# Nanobody variants against molybdopterin synthase sulfur carrier subunit

The target is a bacterial molybdopterin synthase sulfur carrier subunit: MFNVTVEYFASLREQSGVDQEQVQVRARNYLELYRELQSKHGFDLDAAHVQVAVNDEFTLMSHPVQEGVRVVFIPPIAGG

The starting nanobody, numbered sequentially rather than by an antibody scheme, is: EVQLVESGGGLVQAGGSLRLSCVASGIPSGLEFMAWYRQPPGNERDWVATIVKRLTQYADSVKGRFTVSRDNAKNTLYLQMNSLEPEDTATYYCWDADRKIWGQGTLVTVSS

Here is the predicted structure of the unmutated complex.
């Protein structure tokens, strides 16, 4: 179990209805974290189109989740 | 209501520099997920740079020459453009991805 803060922008903020949330999760990496939150909030974006940043650094979706981190899921801006 | 107003465009010689500003007016809040786009004459609007919180990304054509920054106290987004080339000639727009609003644009003309 990890306690993390997740921040949302653009479509992810609209679909979650919040700017950020603190969640307690069993997700092993940020891909699993995204998919759990996608299921909870009904995010339309596939994980392949979303970047993740952890504590203000771009991070791979495959990277292990760490306790107490601040996670930002970044939807695409280009192509709109 | 929130509006974005760009300024700082003008005529500049190749190799020169300009700093563009994008000021948010209305009910100000953080400019956390913003981008710069540009529209060359007769062409489509092209992505230039993105800033999300402290993270920045740049189009390959401007990387190393352009720097995006933000001053939240002034509700202002900046684009510092160095080593300008004639192909940088365009109308430059700021885009607020959260509020889905465009600025009106500022014209940059780079002469050879």
């Amino acid at each position: 179990m990890f306690n993390v803060t997740v921040e949302y922008f653009a479509s992810l903020r609209e679909q979650s209805g919040v700017d950020q949330e603190q969640v307690q999760v069993r997700a092993r990496n940020y891909l699993e974290l995204y998919r759990e939150l996608q299921s909870k909030h009904g995010f339309d974006l596939d994980a392949a189109h979303v970047q993740v940043a952890v504590n203000d650094e771009f991070t791979l979706m495959s990277h292990p989740v760490q306790e107490g981190v601040r996670v930002v899921f970044i939807p695409p801006i280009a192509g709109g | 209501e929130v509006q974005l107003v760009e300024s700082g465009g003008g005529l500049v010689q190749a190799g020169g520099s300009l700093r563009l500003s994008c000021v948010a007016s209305g009910i100000p809040s953080g400019l956390e997920f913003m981008a710069w786009y540009r529209q060359p004459p007769g062409n489509e609007r092209d992505w230039v740079a993105t800033i999300v919180k402290r993270l920045t990304q740049y189009a390959d054509s401007v990387k190393g020459r352009f720097t995006v920054s933000r001053d939240n106290a002034k509700n202002t987004l900046y684009l510092q453009m160095n080593s300008l080339e004639p192909e940088d000639t365009a109308t430059y727009y700021c885009w607020d991805a959260d509020r889905k609003i465009w600025g009106q644009g500022t014209l940059v003309t780079v002469s050879s």

Every structure and binding effect here is inferred by computation rather than observed.

1. What would you expect the nanobody swaps E32G and F33M, both in CDR1, to do to binding? They are predicted to strengthen it. E32 lies against target F9, which glycine only grazes. M33 keeps the phenylalanine's contacts with target F9, P75 and I77 but gives up A10 and I74, while binder L55 gains target A53. A flexible methionine may settle more easily on this nonpolar patch, though neither swap can be credited alone. This variant becomes the incumbent, the best design so far.

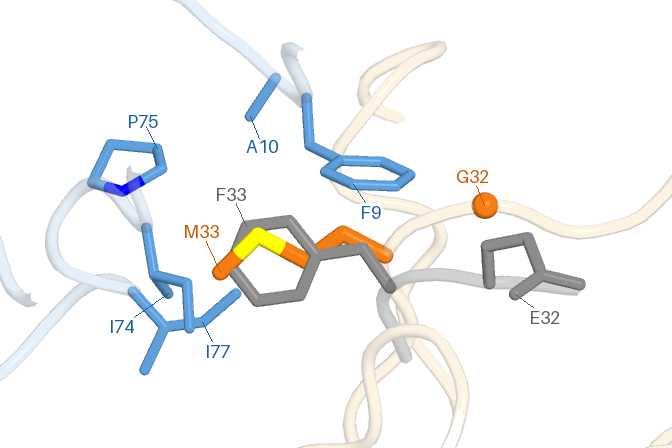
F33M and E32G beside target F9, A10, I74, P75 and I77, with old side chains gray, new ones orange and target residues blue. Here and below, any dashes link polar atoms that lie close in one sampled model; some don't hold up in repeat predictions, and the text doesn't count them.

2. With R54N in CDR2 and D98N in CDR3, would the binder hold the target more firmly? No, it is predicted to hold about as firmly as before. Position 54 loses its salt bridge to target D56, and position 98 loses its bridge to target R13, although N98 still hydrogen-bonds to the backbone of target A10. These charge pairs seem dispensable, perhaps because water competes for them. The incumbent stays.

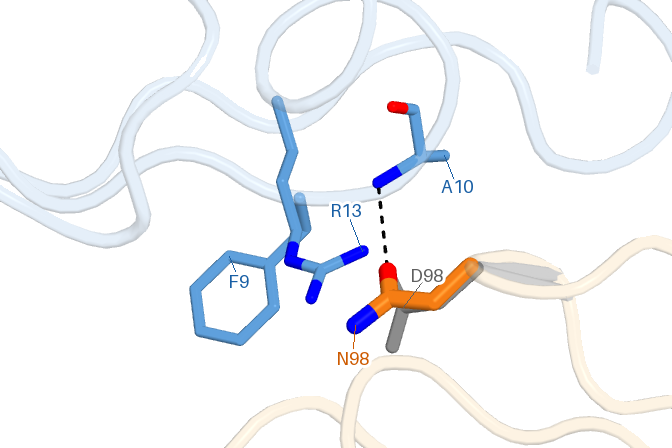
D98N with target F9, A10 and R13.

3. Is the interaction likely to be reinforced by V52I and L55I in CDR2, with K100F in CDR3? No, it is likely to be badly undermined. I52 meets target F9 and I74 just as valine does, but I55 loses target E57. F100 cannot replace the lysine's salt bridge to target E14, and the bridge from binder R54 to target D56 also goes. Lost charge pairing and an awkward branch at 55 are both plausible causes. Nothing is kept.

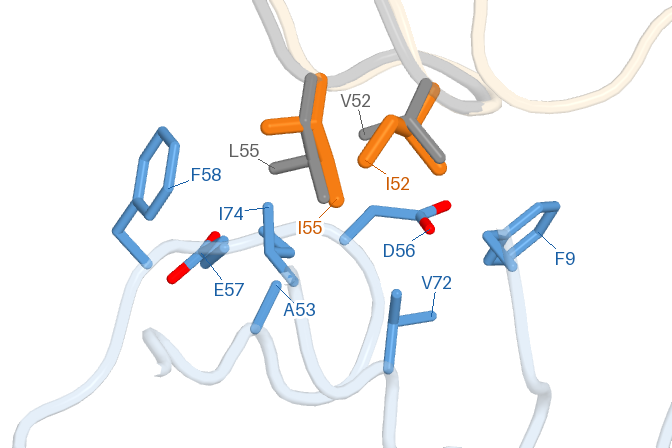
L55I and V52I with target F9, A53, D56, E57, F58, V72 and I74.

4. Where does the variant with L55W and K100R stand relative to the incumbent? It falls far behind in predicted binding. R100 preserves the salt bridge to target E14. W55 trades target E57 for V72 and I74, while binder K53 loses its packing on target E7 and its bridge to D56, and binder A35 leaves target I77. The bulky ring may displace its neighbours even as it reaches more surface. Both swaps are dropped.

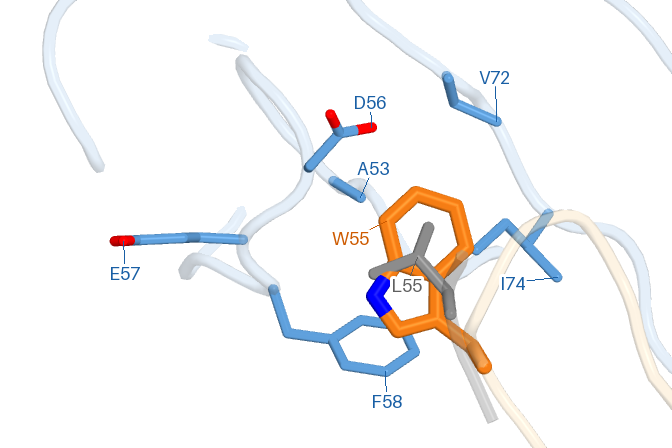
L55W with target A53, D56, E57, F58, V72 and I74.

5. Does the variant with R54G and L55F bind more tightly or more loosely than the incumbent? Much more loosely, according to the prediction. F55 keeps the leucine's partners and adds target I74. However, G54 has no side chain to pair with target D56, binder K53 loses that partner too, and binder Q57 slips off target F58. A rigid ring beside a floppy glycine may unsettle CDR2. The incumbent stands.

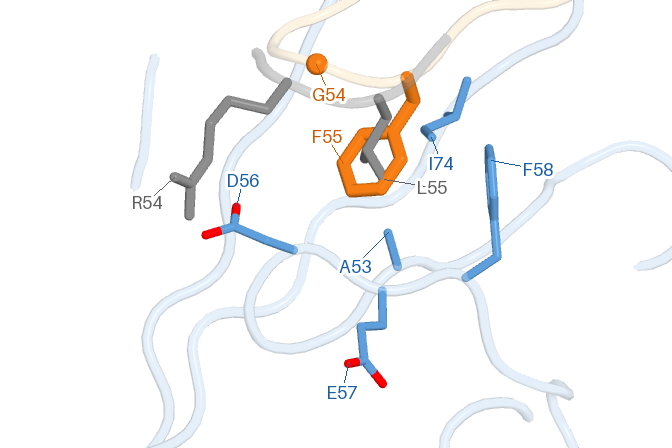
L55F and R54G with target A53, D56, E57, F58 and I74.

6. Is the pairing of R54A and D98Y affinity-enhancing, affinity-reducing or neutral? It is computed to be affinity-reducing. A54 gives up the bridge to target D56. Y98 rests against target A10, R13 and E14, but forms neither the aspartate's bridge to R13 nor its hydrogen bond to the A10 backbone. Since variant 2 tolerates losing both bridges, the missing hydrogen bond or the added bulk is the likelier cost. Neither swap is kept.

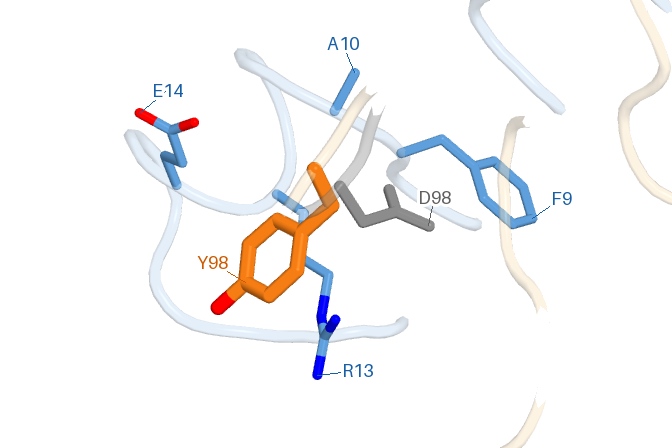
D98Y with target F9, A10, R13 and E14.

7. What should T50A and T56I in CDR2, together with D98E, do to binding strength? They probably weaken it. A50 settles against target I77, which threonine only brushes, and I56 remains as marginal to target F58 as T56. E98 retains the aspartate's bonds, adding contact with target F9 and a backbone hydrogen bond to R13. Binder W95, though, loses target I77, which may outweigh these gains. The incumbent is unchanged.

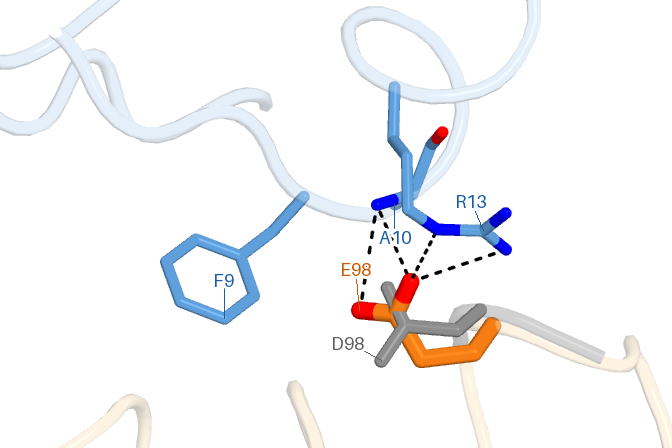
D98E with target F9, A10 and R13.

8. Would A35F in CDR1 and Q57N in CDR2 give the binder a firmer grip? No, the modelled grip is far weaker. F35 touches target I77 as alanine does, but binder M33 and W95 both lose that residue, suggesting that the ring crowds them out. The shorter N57 gives up the glutamine's hydrogen bond to target Q51 and its packing on F58. Both swaps are discarded.

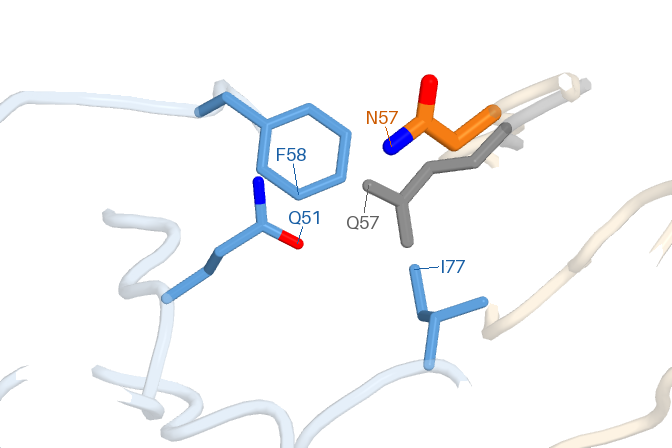
Q57N with target Q51, F58 and I77.

9. Are K53R and R54K, neighbours in CDR2, likely to reinforce the interaction? Yes, it is likely reinforced. R53 keeps the lysine's salt bridges to target E7 and D56 and now also packs against D56, despite the like charge of target R70 nearby. K54 rests on D56 without the former bridge. Arginine's broad charged tip may suit the space between the acids, though the swaps are not tested separately. This variant is the new incumbent.

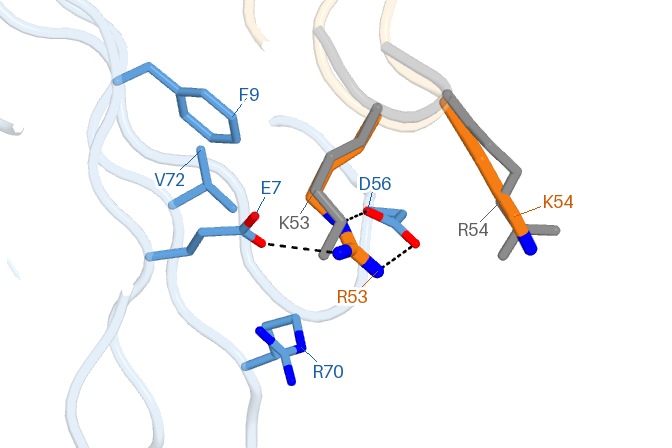
K53R and R54K with target E7, F9, D56, R70 and V72.

10. How does the variant with M33F and D98E compare with the incumbent? It comes in behind on predicted binding. F33 regains target A10 and I74. E98 adds target F9 and a salt bridge to R13, which D98 lacks in this incumbent. Against that, binder W47 loses target I77 and binder Q57 loses its hydrogen bond to target Q51. Local gains may come at the price of fit elsewhere. Neither swap carries forward.

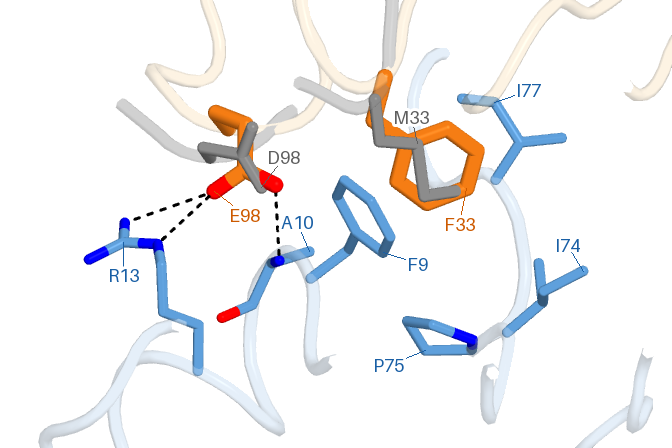
M33F and D98E with target F9, A10, R13, I74, P75 and I77.

11. Do M33R, L55A and the CDR3 swap A97T make binding tighter or looser? Far looser is the prediction, and the binder cannot be placed reliably, so its new contacts are unknown. In the incumbent, M33 covers target F9, P75 and I77, L55 covers target A53, D56, E57 and F58, and A97 is peripheral. Putting a charge on the first patch while stripping the second plausibly removes the main footholds. The incumbent remains.

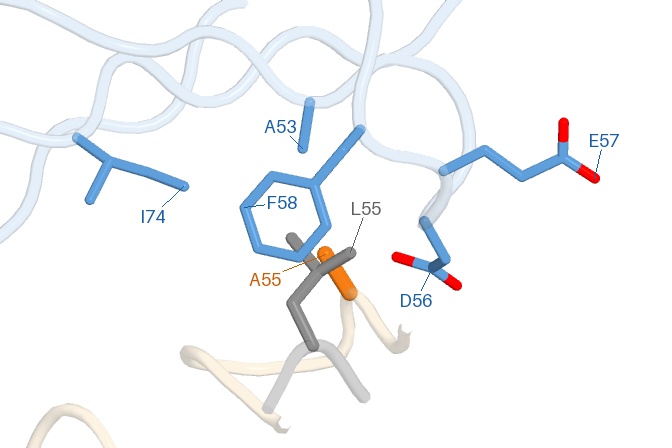
L55A with target A53, D56, E57, F58 and I74.

12. How would you categorise the effect on affinity of S29V in CDR1 with V52I and L55F? It is predicted to be strongly affinity-reducing. Position 29 makes no lasting contact with either side chain, and I52 keeps target F9 and I74. F55 loses target E57, and binder W95 loses target I77. As in variants 4 and 5, a ring at 55 may fit poorly, though the extra bulk at 52 could contribute. All the swaps are dropped.

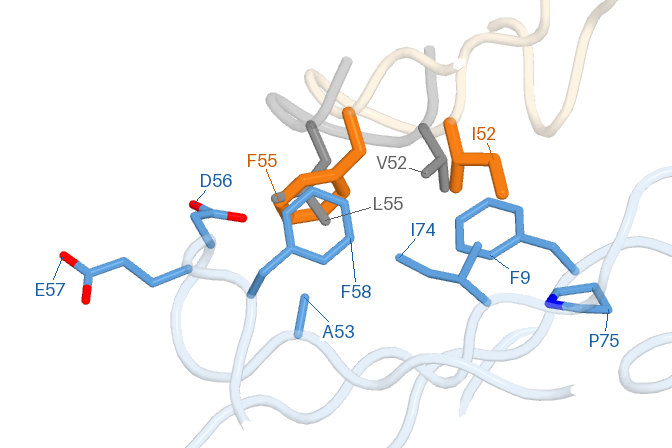
L55F and V52I with target F9, A53, D56, E57, F58, I74 and P75.

13. What, if anything, would you expect K54N and D98E to do to binding? Probably next to nothing. N54 lies against target D56 as lysine does, again suggesting that a charge is optional there. E98 keeps the hydrogen bond to the target A10 backbone and adds F9 and a bridge to R13, with no evident net benefit. The incumbent holds its place.

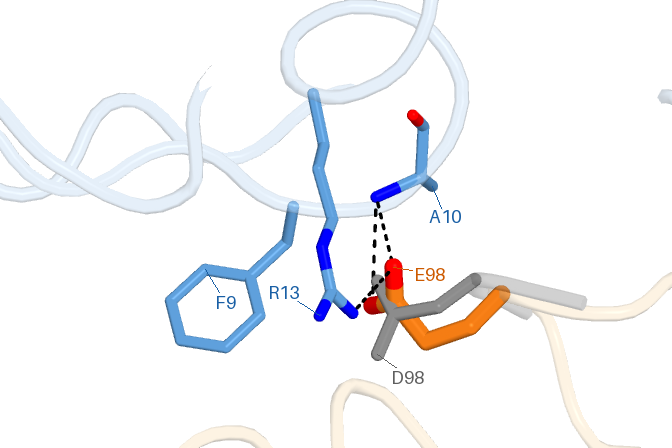
D98E with target F9, A10 and R13.

14. Given M33V, V52L and K100N, would the binder hold on more firmly? No, it is expected to hold far less firmly, and no trustworthy arrangement of the complex emerges. Valine may be too short to cover target F9, P75 and I77 as M33 does. Leucine reshapes the side chain facing target F9 and I74, and asparagine cannot form the salt bridge to target E14. The cause cannot be singled out, and nothing is kept.

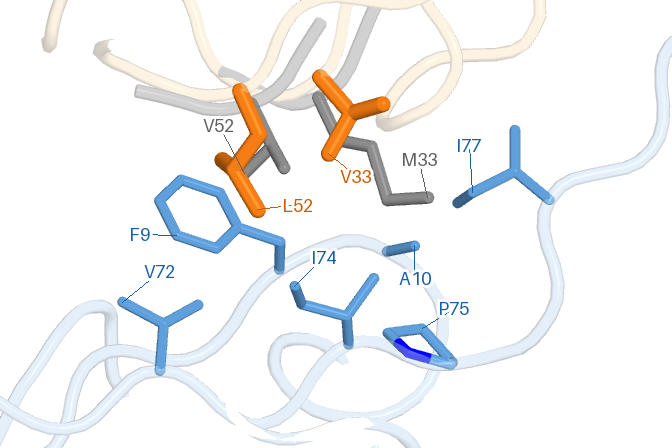
M33V and V52L with target F9, A10, V72, I74, P75 and I77.

15. Is the interaction likely to be reinforced by G32K and D98E? No, it is likely left much as it is. Unlike glycine, K32 lies fully against target F9 and forms a salt bridge with D19. E98 again adds target F9 and R13, and binder W95 reaches target G80. The contacts do not explain why these additions bring no gain. The incumbent stays.

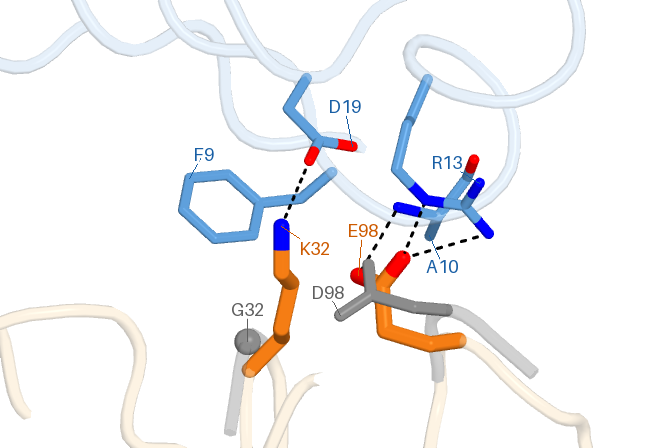
D98E and G32K with target F9, A10, R13 and D19.

16. Where does the variant with G32R and L55F rank against the incumbent? It is computed to be far behind. R32 bridges to target E7 and D19, hydrogen-bonds to the Y8 backbone and packs on F9. F55 adds target I74, but binder Q57 loses target F58, as in variant 5. Every variant carrying F55 has fared badly, which points to the ring without isolating it. Neither swap survives.

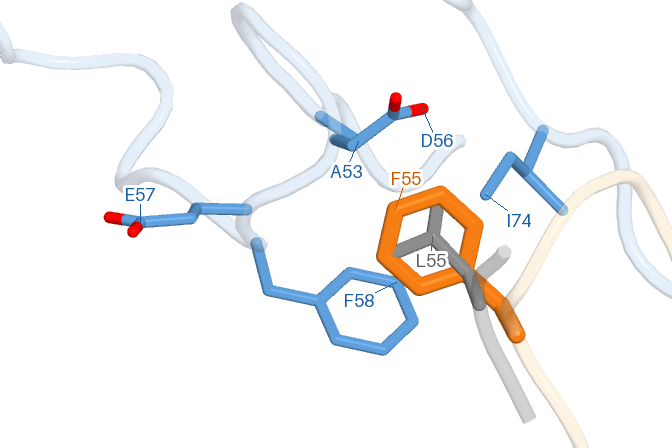
L55F with target A53, D56, E57, F58 and I74.

17. With T50V and D98S, is binding tighter or looser than the incumbent's? It is modelled as much looser. V50 makes fuller contact with target I77 than threonine does, and S98 keeps the hydrogen bond to the target A10 backbone. Binder Q57 loses its hydrogen bond to target Q51, but that hardly explains so large a drop. The incumbent is retained.

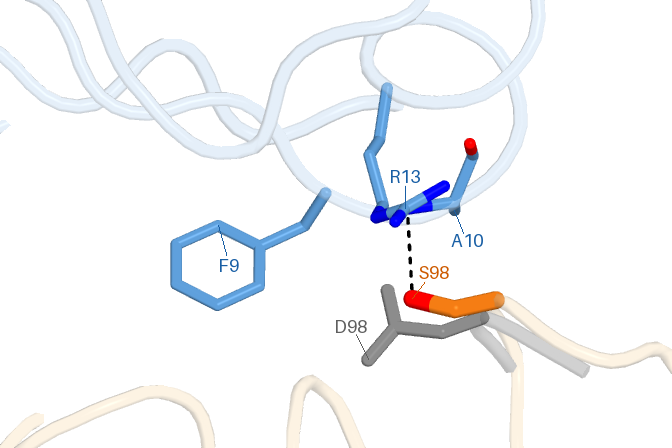
D98S with target F9, A10 and R13.

18. Are M33Y, T50Y and L55M together affinity-enhancing, affinity-reducing or neutral? They are predicted to be affinity-enhancing. Y33 keeps the methionine's partners, adds target A10 and I74, and hydrogen-bonds to the backbone of P75 and I77, which phenylalanine cannot do. Y50 turns a glancing contact into packing on target I74 and I77, and takes over from binder Q57 in bonding to target Q51. M55 trades target E57 for V72 and I74, while binder R53 leaves target F9. M55 touches the same residues as W55 in variant 4, so its flexibility may be what matters. The swaps share the credit, and this variant becomes the incumbent.

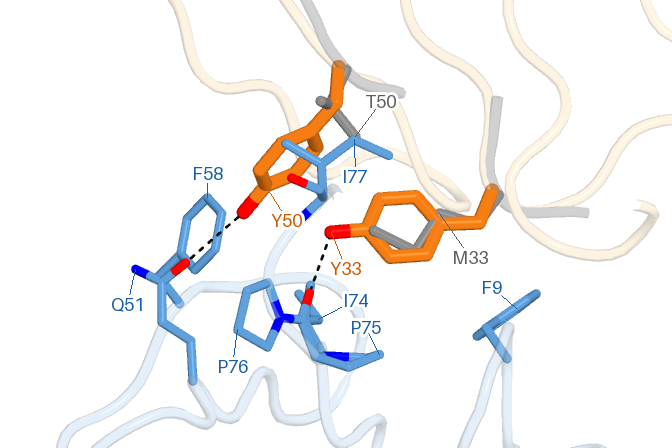
M33Y and T50Y with target F9, Q51, F58, I74, P75, P76 and I77.

The best design overall is variant 18, which differs from the start by E32G, F33Y, T50Y, K53R, R54K and L55M. It is predicted to bind far better than the starting nanobody, with a confidently modelled interface.

Its sequence is: EVQLVESGGGLVQAGGSLRLSCVASGIPSGLGYMAWYRQPPGNERDWVAYIVRKMTQYADSVKGRFTVSRDNAKNTLYLQMNSLEPEDTATYYCWDADRKIWGQGTLVTVSS

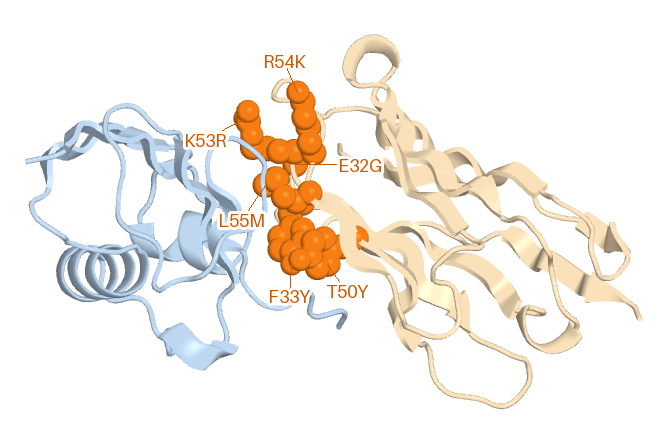
The final complex, with the target pale blue, the binder pale orange and side chains that differ from the start as orange spheres.

The predictions favor a binder that covers the target's nonpolar F9, I74, P75 and I77. Tyrosines at binder positions 33 and 50 suit this surface, combining ring packing with hydrogen bonds to the target's backbone and Q51. Small A35 and V52 complete the fit, while W95 and the framework residues Y37, W47 and W102 hold the target's tail from I77 to G79. At binder position 55, facing target A53 and F58, flexible methionine or leucine is favored, with binder Q57 also resting on F58.

Around this core, the predictions favor binder R53 between target E7 and D56, a positive charge at 100 for target E14, and a residue at 98 that hydrogen-bonds to the target A10 backbone. Extra salt bridges from 32, 54 or 98 show no clear benefit.

Although always tested alongside other swaps, several choices appear only in variants predicted to bind more weakly and are best avoided: a ring, isoleucine or alanine at 55, arginine or valine at 33, alanine or valine at 50, larger residues at 35 or 52, and an uncharged residue at 100.